How can a small helical protein grip a surface that mixes acidic side chains, exposed backbone, an aromatic ring and an arginine? Such a site poses the problem of covering nonpolar groups while finding partners for polar ones. The target is a non-heme iron oxygenase ferredoxin subunit from an unclassified Mesorhizobium, and the binder is an 80-residue minibinder. All structures and effects described here are unverified predictions from a structural model.

Target sequence: MANEKWVEAVGITDVPVDDVVRWDHEGLSYAIYRLGGDEFFASSNICTHEHAYLSEGFLEHGVIECPRHSGRFDVRTGDPLGAPVCDAVKIFPVKVENGSVFVQVEG

Starting binder: MTVEELRRRAANLAGNREKAKTLQRLLVRLREENPGTPAGREYEAAFERVFDAFQAMRARHAELVRMLARGDIPPEVLEQ

Every mutation is in the binder, and each mutant is compared with the current lead, initially the starting design.

## Mutant 1

Are methionine in place of Lys21 and leucine in place of Arg25 deleterious to binding? Yes, severely so in the prediction, which finds no reliable pose. Both original residues, on the first helix, rest against target Phe58 and pair with target Glu60; Arg25 also reaches target Glu65. Nonpolar replacements cannot form these salt bridges, which probably explains the loss.

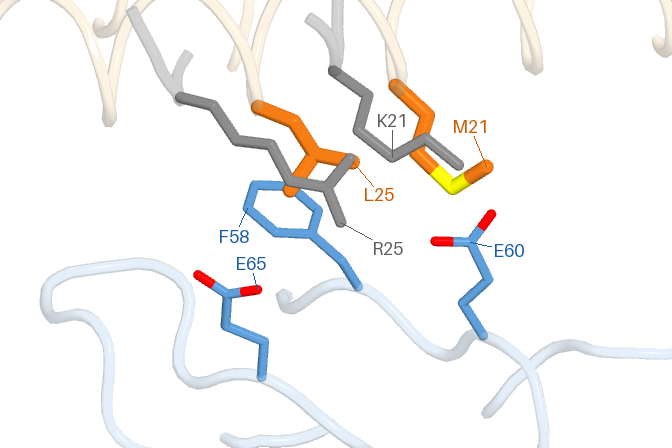
Met21 and Leu25 near target Phe58, Glu60 and Glu65, with old side chains gray, new ones orange and target residues blue. Each close-up shows one of several predicted models, with close polar atoms joined by dashes; the description keeps to bonds found in a majority of the models.

## Mutant 2

Do tryptophan in place of Lys21 and asparagine in place of Phe51 hurt binding? Yes, predicted binding falls sharply, and the placement becomes uncertain. Tryptophan cannot pair with target Glu60, while on the second helix asparagine lacks the ring that covers target Glu56, Pro67 and Arg68. Either could be responsible.

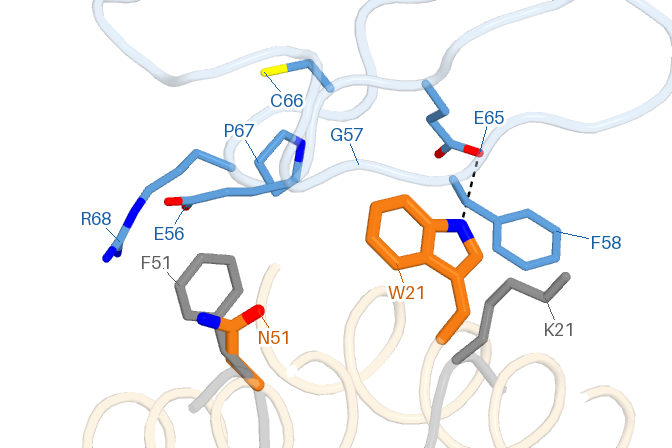
Trp21 and Asn51 near target Glu56, Phe58, Pro67 and Arg68.

## Mutant 3

Compared with the current lead, do aspartate in place of Arg17 and asparagine in place of Arg58 improve binding? No, modelled binding declines steeply, leaving no dependable pose. Both arginines pair with target Asp19, and Arg58 also hydrogen-bonds to the backbone of target Val20 and Ser55. Asparagine is uncharged and probably too short to substitute.

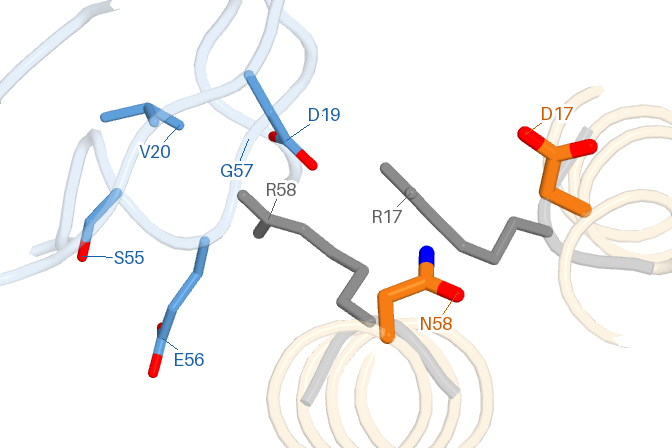
Asp17 and Asn58, overlaid on the lead's pose, near target Asp19, Val20 and Ser55.

## Mutant 4

If the binder carried glutamate in place of Arg17 and lysine in place of Arg58, would binding strengthen? No, it is expected to stay about the same, so the lead stands. Both salt bridges to target Asp19 disappear, and Glu17 puts a like charge nearby, yet Lys58 retains the bond to target Ser55's backbone. This suggests that a long, positive donor at 58 matters more than those bridges.

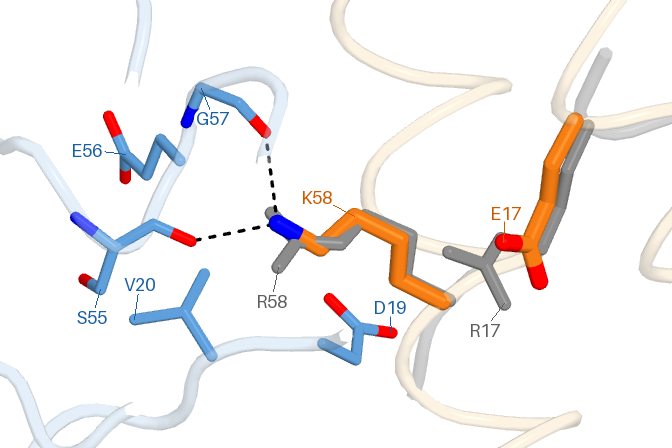
Glu17 and Lys58 near target Asp19, Val20 and Ser55.

## Mutant 5

Are arginine in place of Glu44 and isoleucine in place of Phe51 deleterious? Yes, the predicted damage is large, with no trustworthy pose. Glu44 has no stable target contact, so suspicion falls on position 51, where branched isoleucine may fit poorly against target Glu56, Pro67 and Arg68.

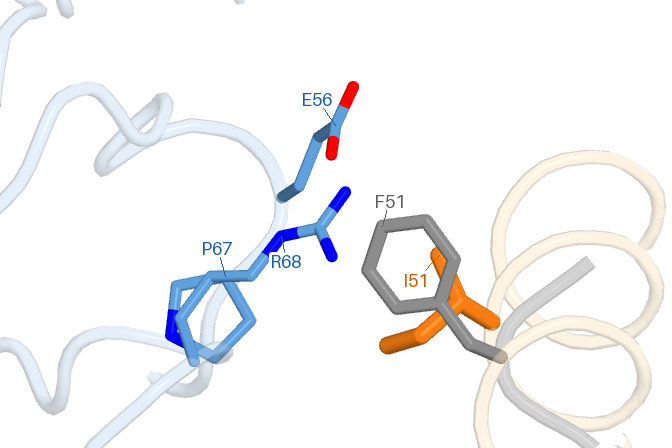
Ile51 near target Glu56, Pro67 and Arg68.

## Mutant 6

Do lysine in place of Arg25 and leucine in place of Arg58 hurt binding? Yes, badly in the model, which cannot settle on a pose. Leucine cannot hydrogen-bond to the target's Val20 and Ser55 backbone. Lysine preserves the charge facing target Glu60 and Glu65, but its own effect cannot be separated out.

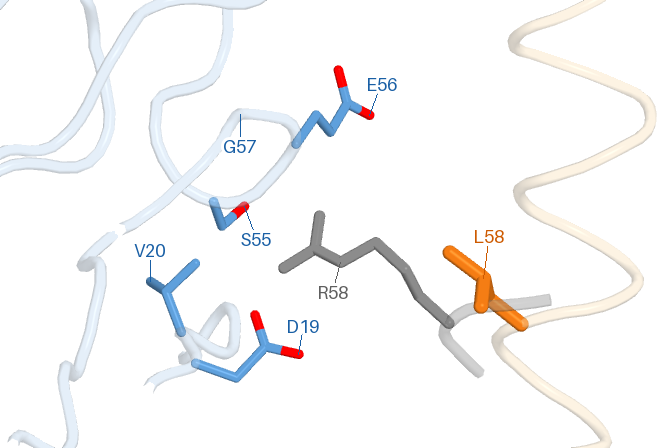
Leu58, overlaid on the lead's pose, near target Asp19, Val20 and Ser55.

## Mutant 7

Against the current lead, do tyrosine in place of Glu44 and leucine in place of Phe51 improve binding? No, computed binding drops far, again without a credible pose. Position 44 has no steady contact to lose, which hints that greasiness at 51 is insufficient: a flat ring may suit target Glu56 and Pro67 better.

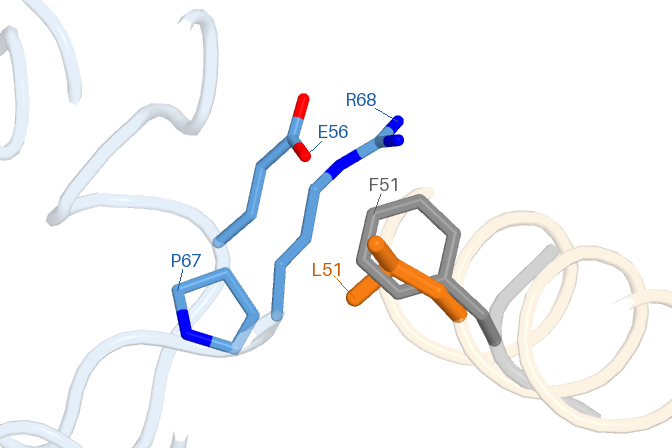
Leu51 near target Glu56, Pro67 and Arg68.

## Mutant 8

Would leucine in place of Gln24 and phenylalanine in place of Glu48 strengthen binding? No, it is predicted to weaken. Leu24 still touches target Phe58, but position 48 trades its salt bridge with target Arg68 for packing, and binder Phe51 loses touch with that arginine. A ring seems a poor substitute for the countercharge.

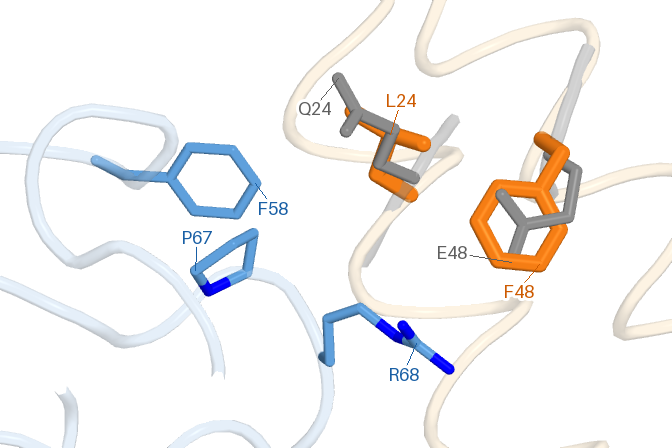
Leu24 and Phe48 near target Phe58, Pro67 and Arg68.

## Mutant 9

Are tyrosine in place of Glu48 and glutamine in place of Arg70 deleterious? Yes, according to the prediction. Position 70 makes no lasting contact before or after. Tyr48 only grazes target Arg68, and binder Phe51 again loses that contact, strengthening the case for an acid at 48.

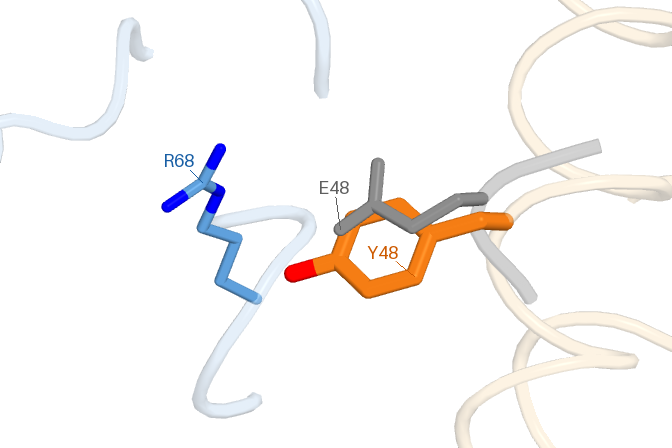
Tyr48 beside target Arg68.

## Mutant 10

Do tyrosine in place of Lys21 and histidine in place of Phe51 hurt binding? Yes, modelled binding suffers. Tyr21 lies against target Gly57, Phe58 and Glu65 and bonds to the Glu65 backbone, but gives up the Glu60 salt bridge; binder Gln24 also leaves target Phe58. His51 hydrogen-bonds to target Glu56 and covers Glu56 and Pro67, though no longer Arg68. The new bonds apparently fail to repay the losses.

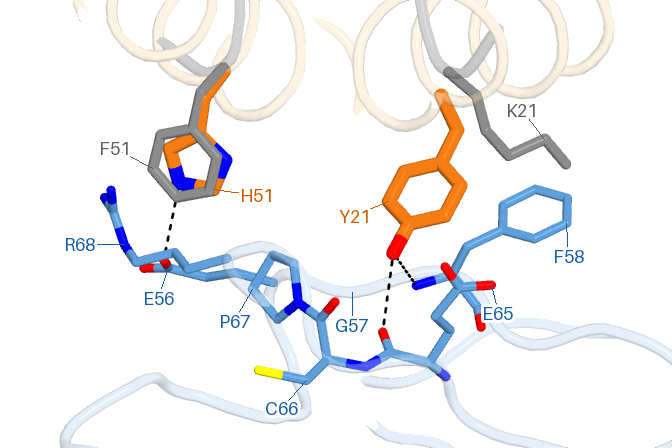
Tyr21 and His51 near target Glu56, Gly57, Phe58, Glu65 and Pro67.

## Mutant 11

Relative to the current lead, do lysine in place of Glu44 and asparagine in place of Gln55 improve binding? No, predicted binding declines. Lys44 finds no steady partner. The shorter Asn55 still touches target Glu56 but loses the bond to its backbone, a plausible cost. Binder Arg58 meanwhile trades its bond to target Val20 for bonds to the Glu56 and Gly57 backbone.

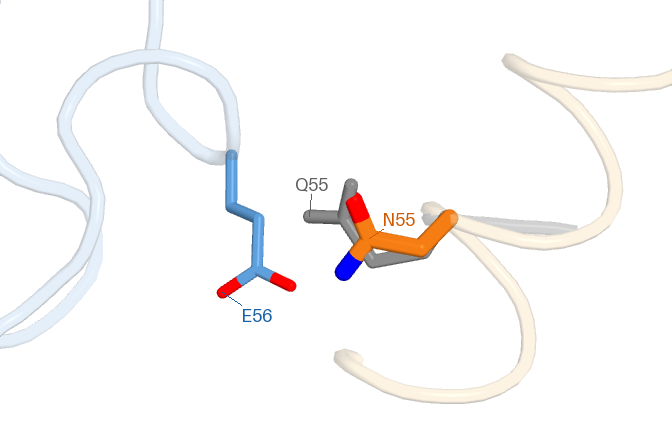
Asn55 beside target Glu56.

## Mutant 12

If the binder carried arginine in place of Ala62 and valine in place of Leu68, would binding strengthen? Yes, it is expected to, and this mutant becomes the current lead. Ala62 touches only target Pro16, whereas Arg62 also reaches target Val21 and bonds to target Val20's backbone. Val68 has no steady contact, so the longer reach at 62 is the likelier cause.

Elsewhere, binder Val28 meets target Arg68, binder His61 meets target Pro16, and binder Arg58 bonds to target Gly57's backbone. Binder Arg17 loses its salt bridge, and binder Phe51 its contact with target Arg68.

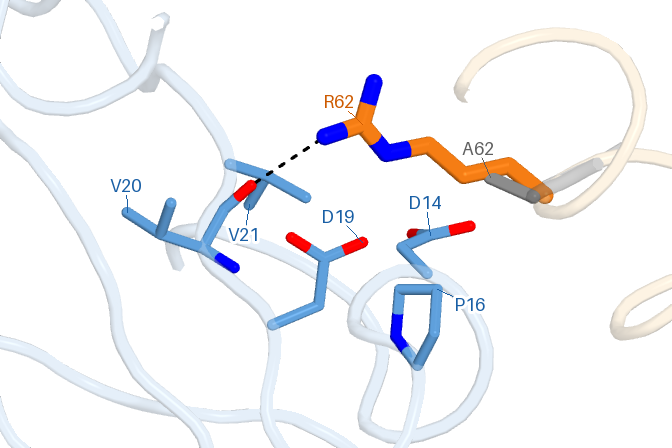
Arg62 near target Pro16, Val20 and Val21.

## Mutant 13

Are asparagine in place of Arg25 and tryptophan in place of Phe47 deleterious? Yes, strongly so in the model. Asn25 hydrogen-bonds to target Glu65 and Ser70 but surrenders the salt bridges and the contact with target Phe58. Trp47 adds target Pro67 to its Arg68 contact, while binder Glu48 loses its bridge to Arg68. The lost charge pairs probably outweigh the gains.

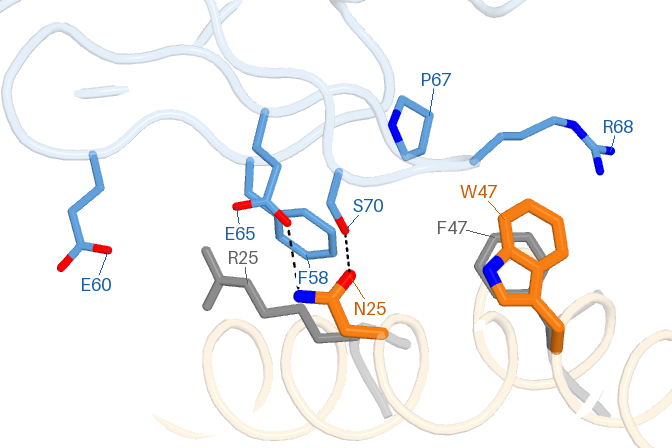
Asn25 and Trp47 near target Phe58, Glu60, Glu65, Pro67, Arg68 and Ser70.

## Mutant 14

Do leucine in place of Lys21 and isoleucine in place of Phe47 hurt binding? Yes, the predicted loss is large. Leu21 still touches target Phe58 but cannot pair with Glu60, and Ile47 loses target Arg68. Binder Arg25 also slips off Phe58, among other shifts. Both the charge at 21 and the ring at 47 may matter.

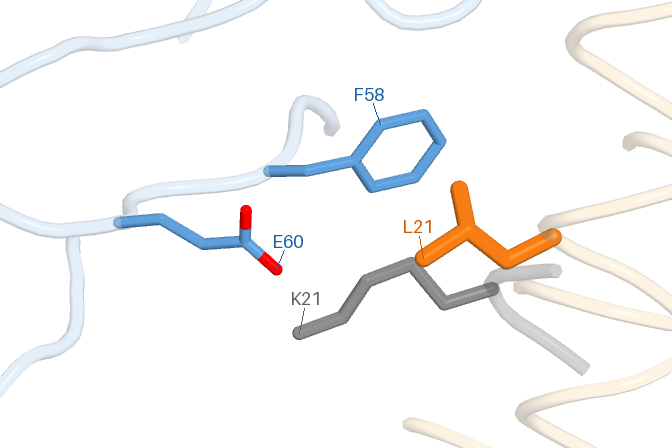
Leu21 near target Phe58 and Glu60.

## Mutant 15

Compared with the current lead, do histidine in place of Phe51 and arginine in place of Phe54 improve binding? Yes, computed binding improves, and both mutations join the lead. His51 keeps the packing on target Glu56 and Pro67 and adds a hydrogen bond to Glu56. Arg54 still covers target Phe58 while bonding to the Glu56 and Gly57 backbone, which binder Arg58 no longer engages at Gly57. Binder Gln24 gains a bond to target Pro67's backbone.

Both replacements seem to succeed by adding polar partners without sacrificing packing. His51 also appears in mutant 10, so that decline may owe more to Tyr21.

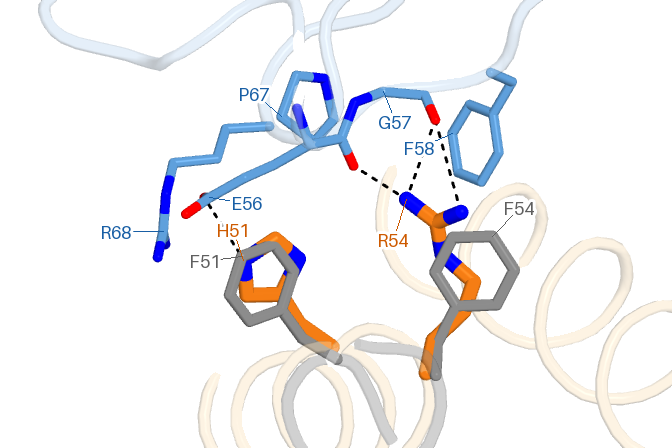
His51 and Arg54 near target Glu56, Gly57, Phe58 and Pro67.

## Mutant 16

Would asparagine in place of Arg17 and glutamate in place of Arg25 strengthen binding? No, it is expected to weaken greatly, and no pose is convincing. Arg17 now only brushes target Asp19, so the likelier cause is Glu25, whose charge would repel target Glu60 and Glu65.

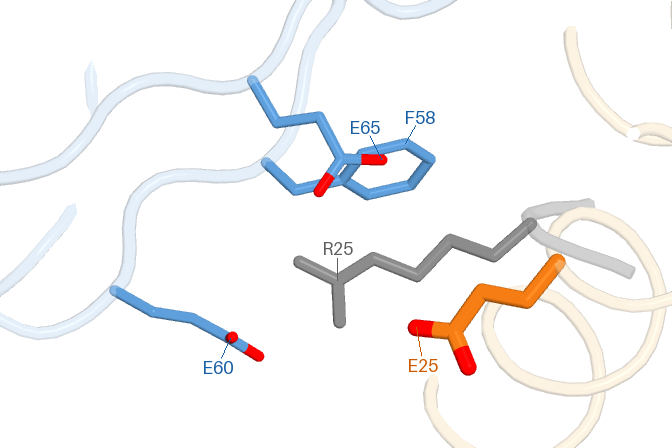
Glu25, overlaid on the lead's pose, near target Phe58, Glu60 and Glu65.

## Mutant 17

Are asparagine in place of Arg17 and phenylalanine in place of Glu48 deleterious? Yes, heavily so in the prediction. Asn17 gives up only a marginal contact. Phe48 lies against target Arg68 without balancing its charge, and binder Arg31 now sits close to that like charge. Binder Glu44 forms a substitute salt bridge, apparently an insufficient one.

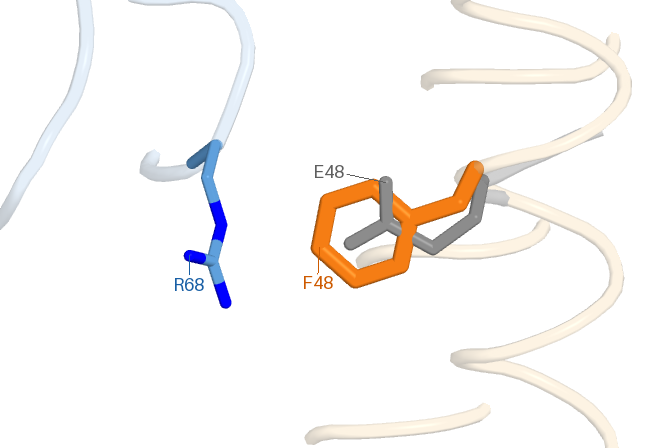
Phe48 beside target Arg68.

## Mutant 18

Do isoleucine in place of Arg31 and tyrosine in place of Arg54 hurt binding? Yes, modelled binding falls a long way. Ile31 loses the bond to target Arg68's backbone. Tyr54 still covers target Phe58 but drops the backbone bonds to Glu56 and Gly57, and binder Arg25 leaves Phe58. Either arginine's hydrogen bonding could be what is missed.

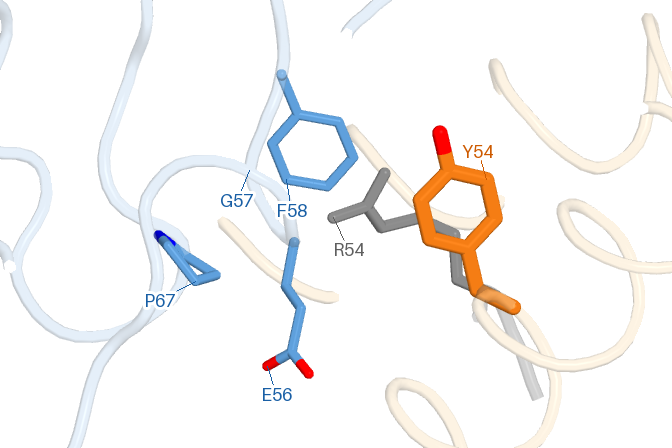
Tyr54 near target Glu56, Gly57, Phe58 and Pro67.

## What the target favors

The best design is mutant 15, carrying His51, Arg54, Arg62 and Val68. It is predicted to bind far better than the start, with a confidently modelled interface.

Final binder: MTVEELRRRAANLAGNREKAKTLQRLLVRLREENPGTPAGREYEAAFERVHDARQAMRARHRELVRMVARGDIPPEVLEQ

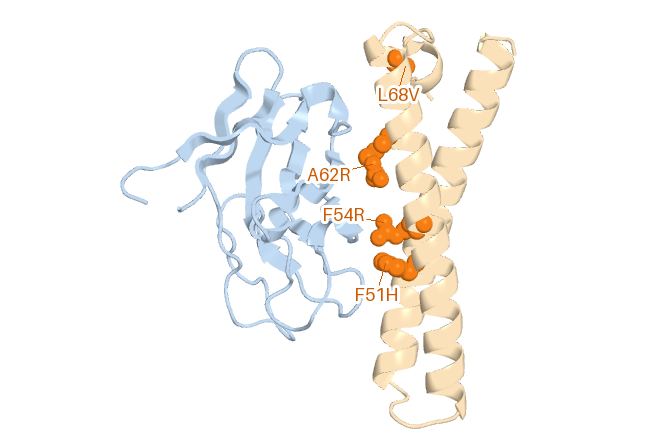
The final complex, with target pale blue, binder pale orange and side chains that differ from the start as orange spheres.

Because the mutations come in pairs, individual preferences remain inferences. On the first helix, the predictions favor long, positive side chains at binder positions 21 and 25, covering target Phe58 while pairing with its acidic neighbors. They also favor keeping binder Arg31, Phe47 and Glu48, which offer target Arg68 a backbone bond, a ring and a countercharge.

On the second helix, they favor a flat ring at 51, with histidine able to bond to target Glu56, and long donors at 54, 55 and 58 for the target's exposed backbone. Arginine at 62 is favored beside target Pro16, though its extra contacts do not persist in the final model. The salt bridge from binder position 17 appears dispensable.

The predictions argue against trading salt bridges for nonpolar packing, placing an acid at 25, removing the ring at 51, or putting short or nonpolar side chains where the target's backbone needs a donor.